Minibinder design against the archaeal UPF0237 protein NAS2_0015

The site on NAS2_0015 poses a problem of mixed chemistry. A strand with backbone groups available for hydrogen bonding runs beside a helix, and small nonpolar side chains lie among acidic and amide residues. A binder has to cover the nonpolar surface while replacing the water that any buried polar group gives up. All structures and binding effects described here are computed estimates, and only experiment could confirm them.

The target sequence, possibly one domain of the protein, is: MGDEDKAVIMVMGADRIGIVAGIAEALAEDNVNIVDLASTKMSDLFVMVLLADLSSAKEDISSLKSRLEARGRELGVQVVTYHYNIFKVMHKV

The starting design, an 88-residue minibinder, is: HLKRYRVHYRFVYRRYDDDGNVVDERIFVDETVLIDAENEEEAERELLEVERGKFVEAAKEYAELASQAPGTHTLRVEIESLELDPNN

Here is the predicted structure of the unmutated complex.
């Protein structure tokens, strides 16, 4: 699986049980595969990071980003999507 | 040219304390499946696609556990082995 086909998805907001399921289902509907998922709670703040595989995605990352931001608004959280290569390059230099 | 791979994989939940130690670990899925693919990289990609529904269900179970305990929680797809099927 190449780095060009990966995205990092960050979710932040008030802690709610349905956030994980809602984001995971939205990704699955677009044929986006989750490789890793990590989350933490800091008082009332929920933070989650997902590493996703976009190789079979139904839409490009720009369209996915827009849909996830809209889905985040419905769930009461912020969703930010980055291409994985941004993180890989900064880590190695 | 498709090859047949035996892929042993797990969906693993871990919870970490503030010092980074694993304090809870659960294996939601531990299976070996046969995947037809052109190479190992494609076999891993195909695995993620074929098992997507199981990962969504594991993420729901993850959400229940993560709501009940402090710390950092992870759910990860781990490929334990990926080998050409000797019977192909």
């Amino acid at each position: 699986m190449g780095d060009e086909d990966k995205a990092v998805i960050m979710v932040m907001g008030a802690d709610r049980i349905g956030i994980v399921a809602g984001i995971a289902e939205a990704l699955a509907e677009d044929n986006v595969n989750i490789v890793d998922l990590a989350s933490t709670k800091m008082s009332d703040l929920f933070v989650m990071v997902l590493l996703a595989d976009l190789s079979s995605a139904k839409e490009d990352i720009s369209s996915l980003k827009s849909r996830l931001e809209a889905r985040g608004r419905e769930l009461g959280v912020q969703v930010v999507t980055y291409h994985y290569n941004i993180f890989k390059v900064m880590h190695k230099v | 040219h498709l090859k047949r791979y035996r892929v042993h994989y797990r969906f693993v939940y871990r919870r970490y304390d503030d010092d980074g130690n694993v304090v809870d670990e659960r294996i939601f899925v531990d299976e070996t499946v046969l995947i037809d693919a052109e190479n190992e990289e494609e076999a891993e990609r195909e695995l993620l696609e074929v098992e997507r529904g199981k990962f969504v269900e594991a993420a729901k179970e993850y959400a229940e556990l993560a709501s009940q305990a402090p710390g950092t929680h992870t759910l990860r797809v781990e490929i334990e082995s990926l080998e050409l099927d000797p019977n192909n």

The binder's first helix lies across the target's Val20, Glu25, Ala28 and Asn33, while its third strand pairs with the target strand from Val35 to Ser39. Each step makes one swap in the binder and is compared with the parent, the best design up to that point.

Step 1. E64K, a charge reversal in the binder's helix, leaves the modelled interface essentially unchanged. Neither glutamate nor lysine makes a lasting contact with the target from here, which probably explains why the sign of the charge matters so little. The starting design remains the parent.

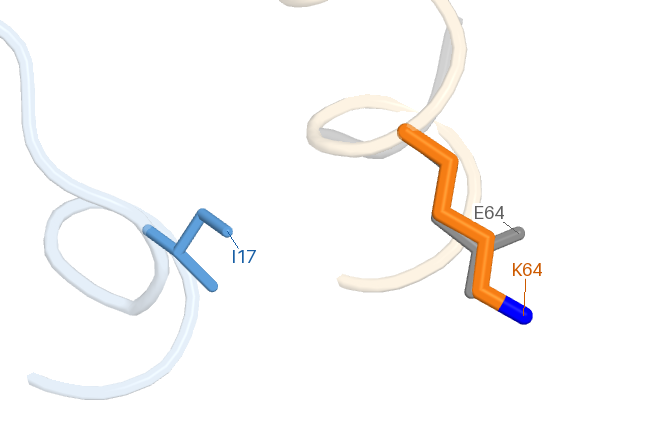
E64K near the target's Ile17, with the old side chain in gray, the new one in orange and target residues in blue. These views use one predicted model apiece and draw its polar contacts as dashes; the text goes by what most predictions agree on, which may be fewer bonds.

Step 2. With Y62P, also in the helix, the modelled interface deteriorates sharply. The binder's Tyr62 rests against the target's Val20 and Leu37 and hydrogen bonds to Ser39, including its backbone. The proline variant cannot be placed on the target with confidence. Proline removes both ring and hydroxyl and also tends to break helices, so lost contacts and a disturbed fold could each contribute. The swap is dropped.

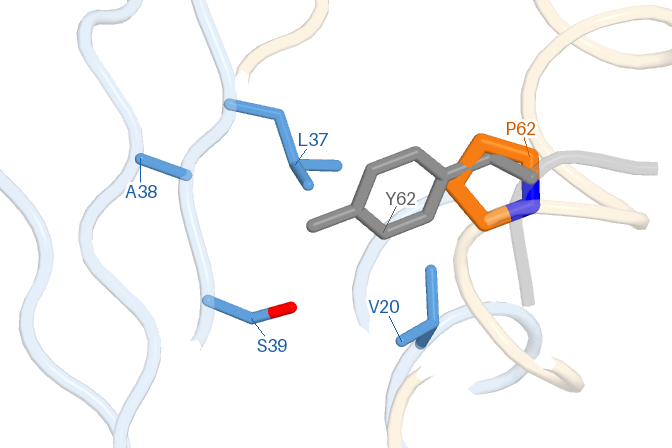
Y62P laid onto the parent's pose, with the target's Val20, Leu37, Ala38 and Ser39.

Step 3. V77A, in the binder's pairing strand, is computed to be unfavorable. Val77 makes a backbone hydrogen bond with the target's Val35, whereas alanine only grazes that residue. Valine's branched side chain favors an extended backbone, so alanine may hold this end of the strand less firmly. A new hydrogen bond from the binder's Thr72 to the target's Thr40 does not compensate, and valine stays.

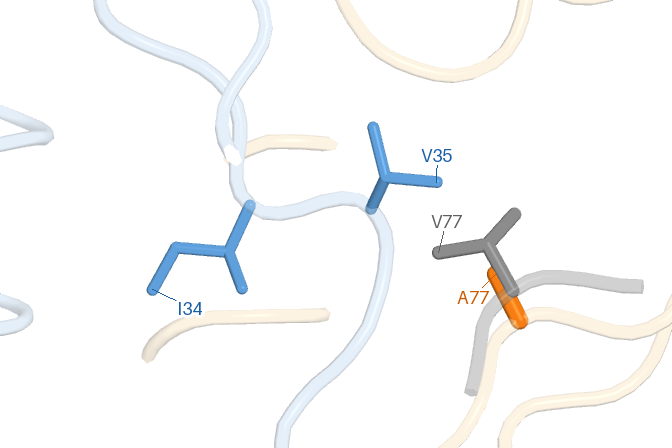
V77A beside the target's Ile34 and Val35.

Step 4. The predicted effect of A63D, in the helix, is positive. The binder's Ala63 simply leans on the target's Val20. Aspartate keeps that contact, adds one with Gly18, and hydrogen bonds to the backbone of Gly18, Val20 and Ala21. This is where a target helix begins, and the first turn of a helix has free NH groups that suit a carboxylate, so the gain probably comes from capping it. The binder's Leu75 also settles against the target's Leu37. This design becomes the parent.

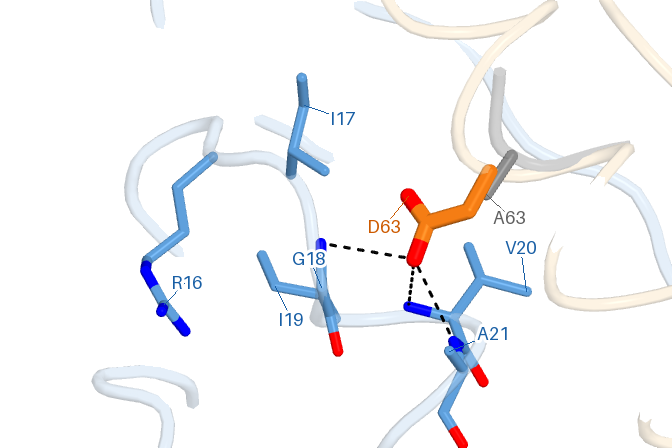
A63D with the target segment from Arg16 to Ala21.

Step 5. R76L, in the pairing strand, has a negative predicted effect. The binder's Arg76 lies against the target's Asp36 and forms a salt bridge with it. Leucine still touches the aspartate but offers its charge no partner, and the neighboring backbone bond between the binder's Val77 and the target's Val35 disappears. The salt bridge may therefore help to steady the strand pairing. Arginine is retained.

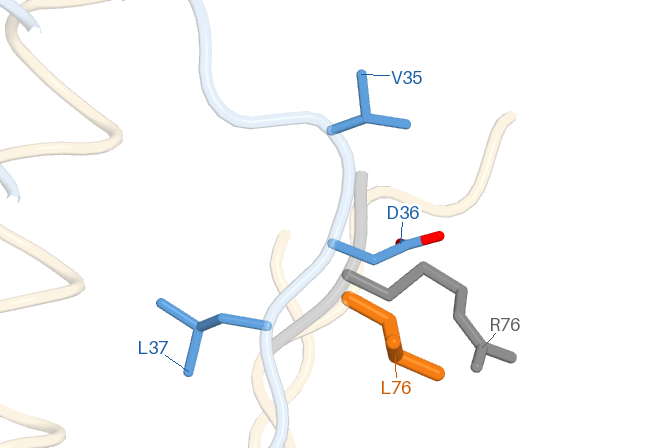
R76L opposite the target's Val35, Asp36 and Leu37.

Step 6. R52K, in the helix, is computed to be strongly unfavorable. The binder's Arg52 packs against the target's Ala28 and Asn31 and hydrogen bonds to Asn31 and Asn33. Lysine keeps only the bond to Asn31, and a new bond to that residue from the binder's Glu49 does not rescue it. Since the charge is preserved, arginine's flat, branched guanidinium group seems to be what counts. The parent stands.

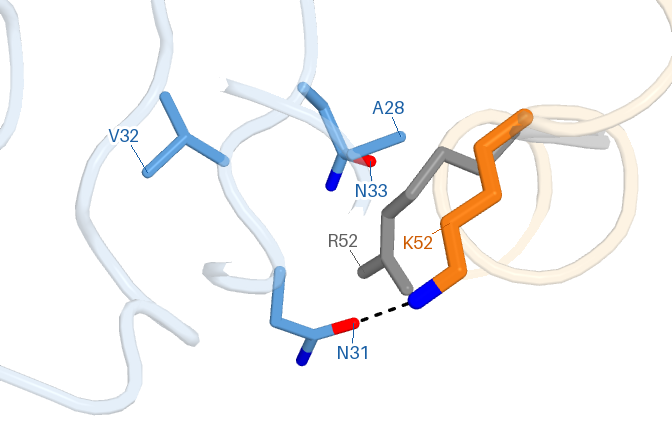
R52K with the target's Ala28, Asn31, Val32 and Asn33.

Step 7. The modelled interface deteriorates with L75V, in the pairing strand. Like leucine, valine makes a backbone bond with the target's Leu37 and packs against it, so the contacts do not explain the loss. The shorter side chain may fill the space less well. A close approach of like charges, the binder's Glu41 and the target's Asp3, also disappears, with no net benefit. Leucine stays.

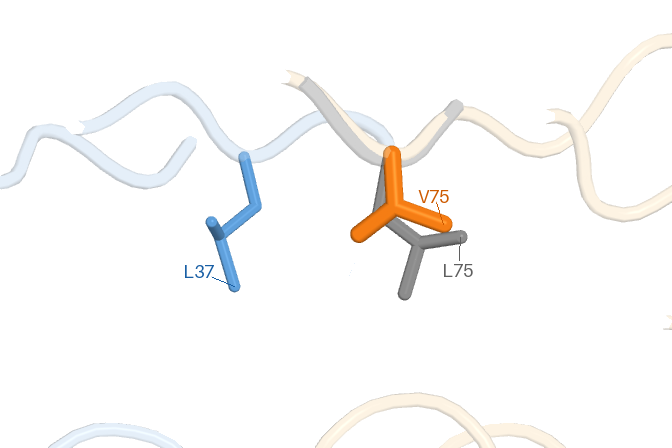
L75V against the target's Leu37.

Step 8. D63E, in the helix, is computed to be about neutral. Glutamate reproduces aspartate's packing and its bonds to the backbone of the target's Gly18, Val20 and Ala21, and reaches Ile19 as well. The extra bond brings no clear gain, suggesting that a carboxylate at the start of the target helix matters more than the length of its linker. The parent keeps Asp63.

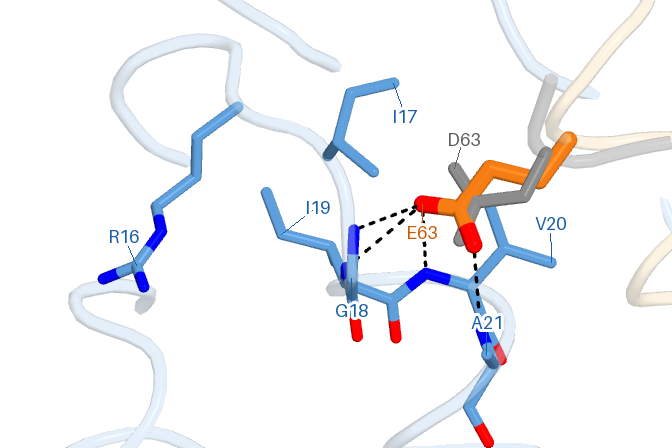
D63E with the target segment from Arg16 to Ala21.

Step 9. For R45Y, earlier in the binder's helix, the predicted effect is negative. Arg45 rests on the target's Ser55 in the parent, while tyrosine contacts Met1 instead. The binder's Val56 gains a contact with the target's Glu25, but its Val77 loses the backbone bond to Val35. A change so far from the swap suggests a small shift of the whole binder, though the cause is uncertain. The swap is not kept.

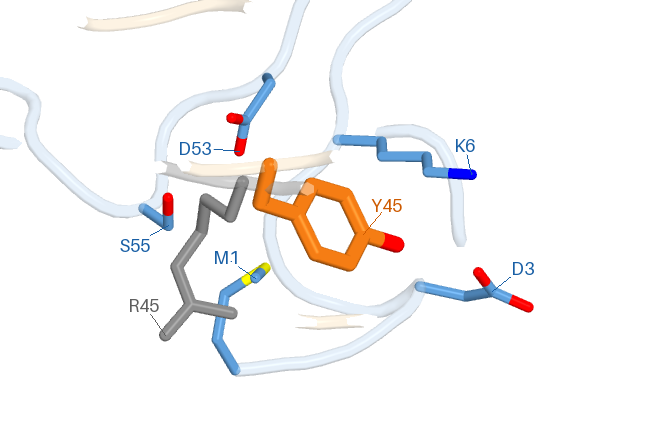
R45Y among the target's Met1, Asp3, Lys6, Asp53 and Ser55.

Step 10. L75R, in the pairing strand, is computed to be unfavorable. Arginine preserves leucine's contacts with the target's Leu37 and adds hydrogen bonds to the backbone of Ile34 and Val35, while the binder's Val77 gains a bond to Asp36. However, the binder's helix loses the bond from Arg52 to the target's Asn31 and the salt bridge from Lys60 to Glu25. Fitting a long, charged side chain here may displace the helix. The parent is unchanged.

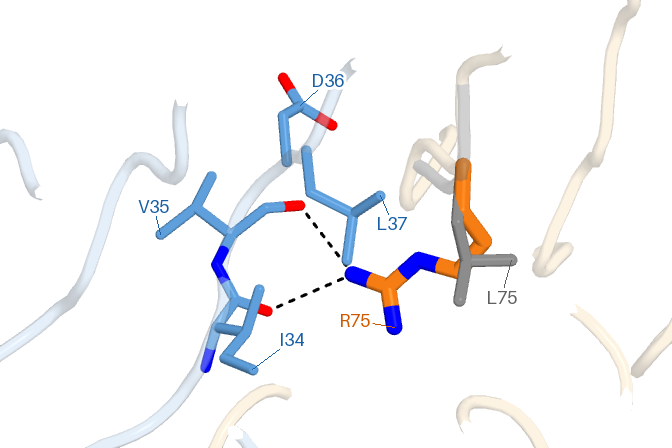
L75R along the target's Ile34, Val35, Asp36 and Leu37.

Step 11. L75E, at the same strand position, makes the modelled interface deteriorate severely. The backbone bond and packing with the target's Leu37 persist, but the binder's Val77 no longer pairs with Val35. A carboxylate beside a leucine is probably costly to strip of water. Taken with the valine and arginine results, this points to a position that prefers a nonpolar side chain of leucine's size, and Leu75 remains.

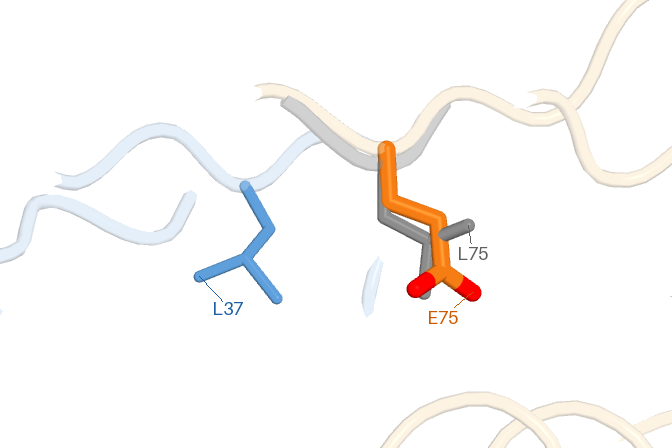
L75E against the target's Leu37.

Step 12. The predicted effect of R52E, in the helix, is strongly negative. Glutamate still touches the target's Ala28 but loses arginine's packing on Asn31 and its hydrogen bonds to Asn31 and Asn33. Because lysine also fares very poorly, charge reversal is unlikely to be the whole reason; arginine's reach and hydrogen bond donors are probably missed too. The swap is discarded.

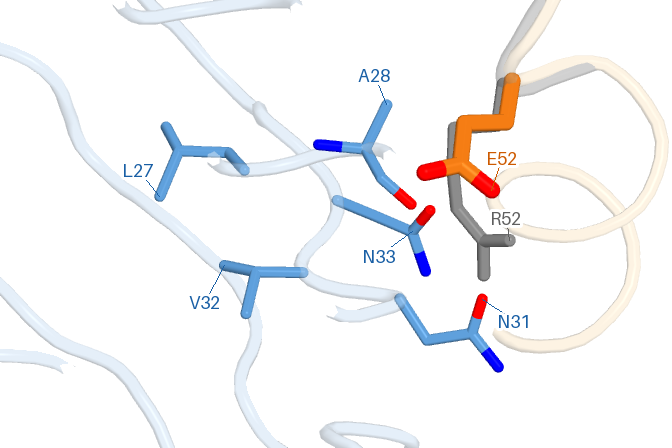
R52E with the target's Leu27, Ala28, Asn31, Val32 and Asn33.

Step 13. With F55L, in the helix, the modelled interface deteriorates. The binder's Phe55 spans the target's Ile34 and Leu37 in the parent, whereas leucine reaches only Ile34. Both side chains are nonpolar, so the difference is likely one of coverage, with the broader ring covering more of this patch. Phenylalanine is kept.

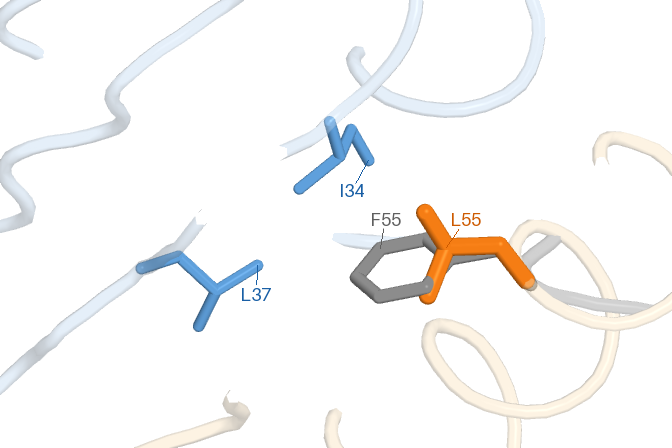
F55L over the target's Ile34 and Leu37.

Step 14. R52L, in the helix, is computed to be highly unfavorable. Leucine retains arginine's packing against the target's Ala28 and Asn31 but cannot hydrogen bond through its side chain. Lysine, glutamate and leucine all lose the bond to Asn33, which suggests that this site needs a residue able to pack and to engage both asparagines at once. Arg52 stays.

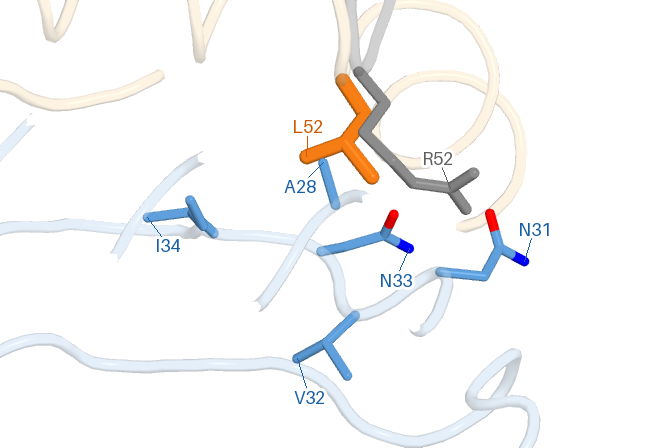
R52L with the target's Ala28 and the stretch from Asn31 to Ile34.

Step 15. The modelled interface improves with A66R, late in the binder's helix. Ala66 only brushes the target's Ser39 and Lys41. Arginine extends to form a salt bridge with Asp15, hydrogen bonds to the backbone of Arg16 and lies against Phe46. Both its length and its charged tip find partners, which plausibly outweighs the loss of a backbone bond from the binder's Ser67 to the target's Lys41. The new parent carries A63D+A66R.

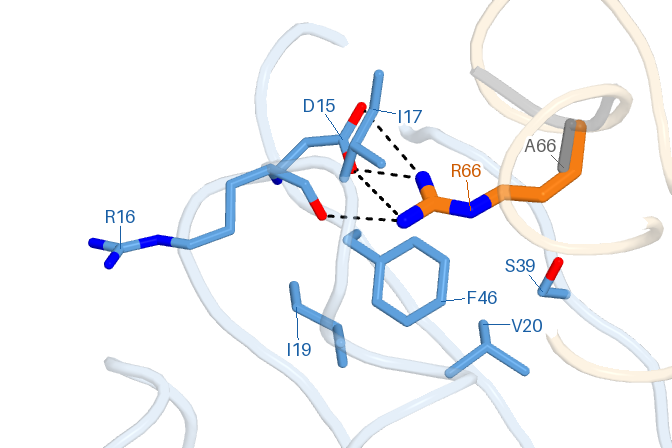
A66R with the target's Asp15, Arg16, Ile17, Ile19, Val20, Ser39 and Phe46.

Step 16. A59G, in the helix, has a negative predicted effect. The binder's Ala59 makes light contact with the target's Val20 and Ala24, and glycine is similarly marginal against Val20 and Ala21. The adjacent Lys60 of the binder stops packing on the target's Glu25. These small changes do not settle the cause, but the methyl group may both fill a narrow gap and stabilize the helix. Alanine remains.

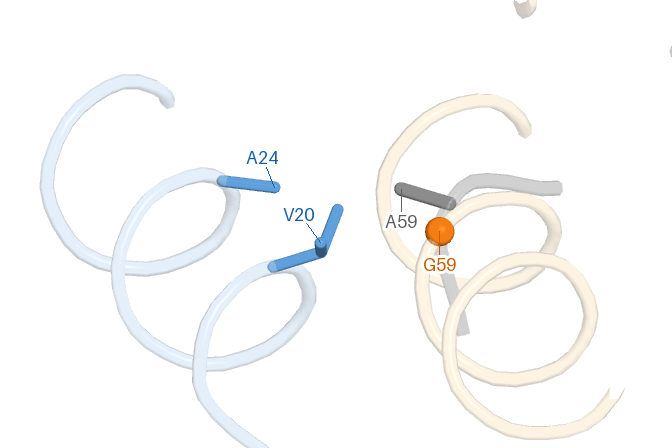
A59G facing the target's Val20 and Ala24.

Step 17. E51Y, in the helix, makes no appreciable difference to the modelled interface. The binder's Glu51 has no persistent target contact, while tyrosine hydrogen bonds to the backbone of the target's Ile34. The binder's Arg52 gains packing on Asn33, and its Lys60 loses packing on Glu25. The gains may be small or offset by that loss, and the parent keeps glutamate.

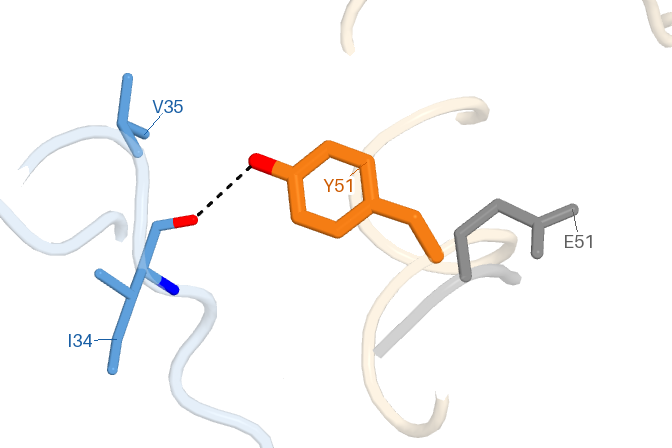
E51Y near the target's Ile34 and Val35.

Step 18. L48G, in the helix, is computed to be favorable. The binder's Leu48 packs against the target's Asn33; with glycine, the binder's backbone hydrogen bonds to that residue instead. The binder's Glu51 now bonds to Asn33 too, and Arg52 packs against it. Removing the leucine seems to let polar partners gather around the amide. This comes at the cost of the bond from the binder's Glu49 to the target's Ser56 and the packing of Lys60 on Glu25. The swap is carried forward.

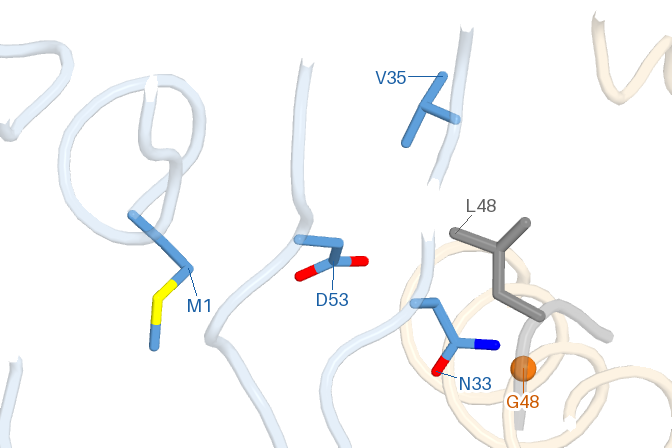
L48G with the target's Met1, Asn33, Val35 and Asp53.

The best design overall is A63D+A66R+L48G. Its predicted binding is far better than that of the starting design, and its interface is modelled with confidence.

The final sequence is: HLKRYRVHYRFVYRRYDDDGNVVDERIFVDETVLIDAENEEEAERELGEVERGKFVEAAKEYDELRSQAPGTHTLRVEIESLELDPNN

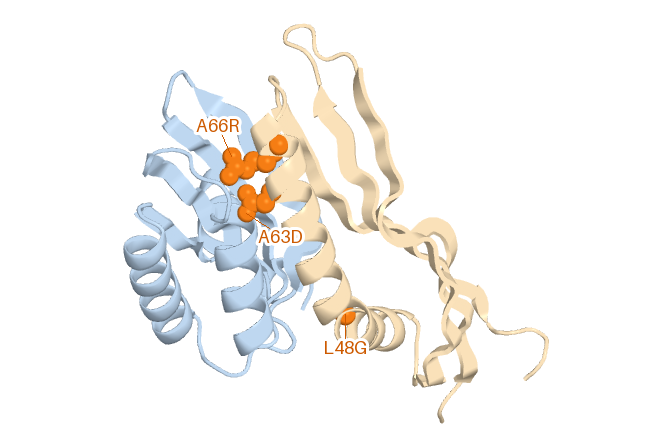
The final complex, with the target in pale blue, the binder in pale orange and the side chains that differ from the start as orange spheres.

The predictions favor a binder that pairs with the target strand from Val35 to Ser39 and covers the adjoining nonpolar surface with a helix. On the binder's strand, they favor Leu75 against the target's Leu37, Arg76 opposite Asp36, and the strand-forming Val77 at Val35. On the binder's helix, Phe55 covers the target's Ile34 and Leu37, and Ala59 fits near Val20. Tyr62 links Val20, Leu37 and Ser39, although it is tested only against proline.

Around that core, the predictions favor closely matched polar groups on the binder: arginine at 52 for the target's Asn31 and Asn33, either acidic residue at 63 for the start of the target helix, and arginine at 66 for Asp15. Glycine at 48 appears to make room around Asn33, and arginine is preferred to tyrosine at 45. Positions 51 and 64 tolerate the swaps tried.

The largest predicted penalties come from replacing Arg52, even with lysine, from proline at 62 and from an acid at 75. The predictions also argue against shrinking the side chains at 55, 59, 75 and 77, against removing the charge at 76, and against adding hydrogen bonds at the expense of established contacts, as arginine at 75 does.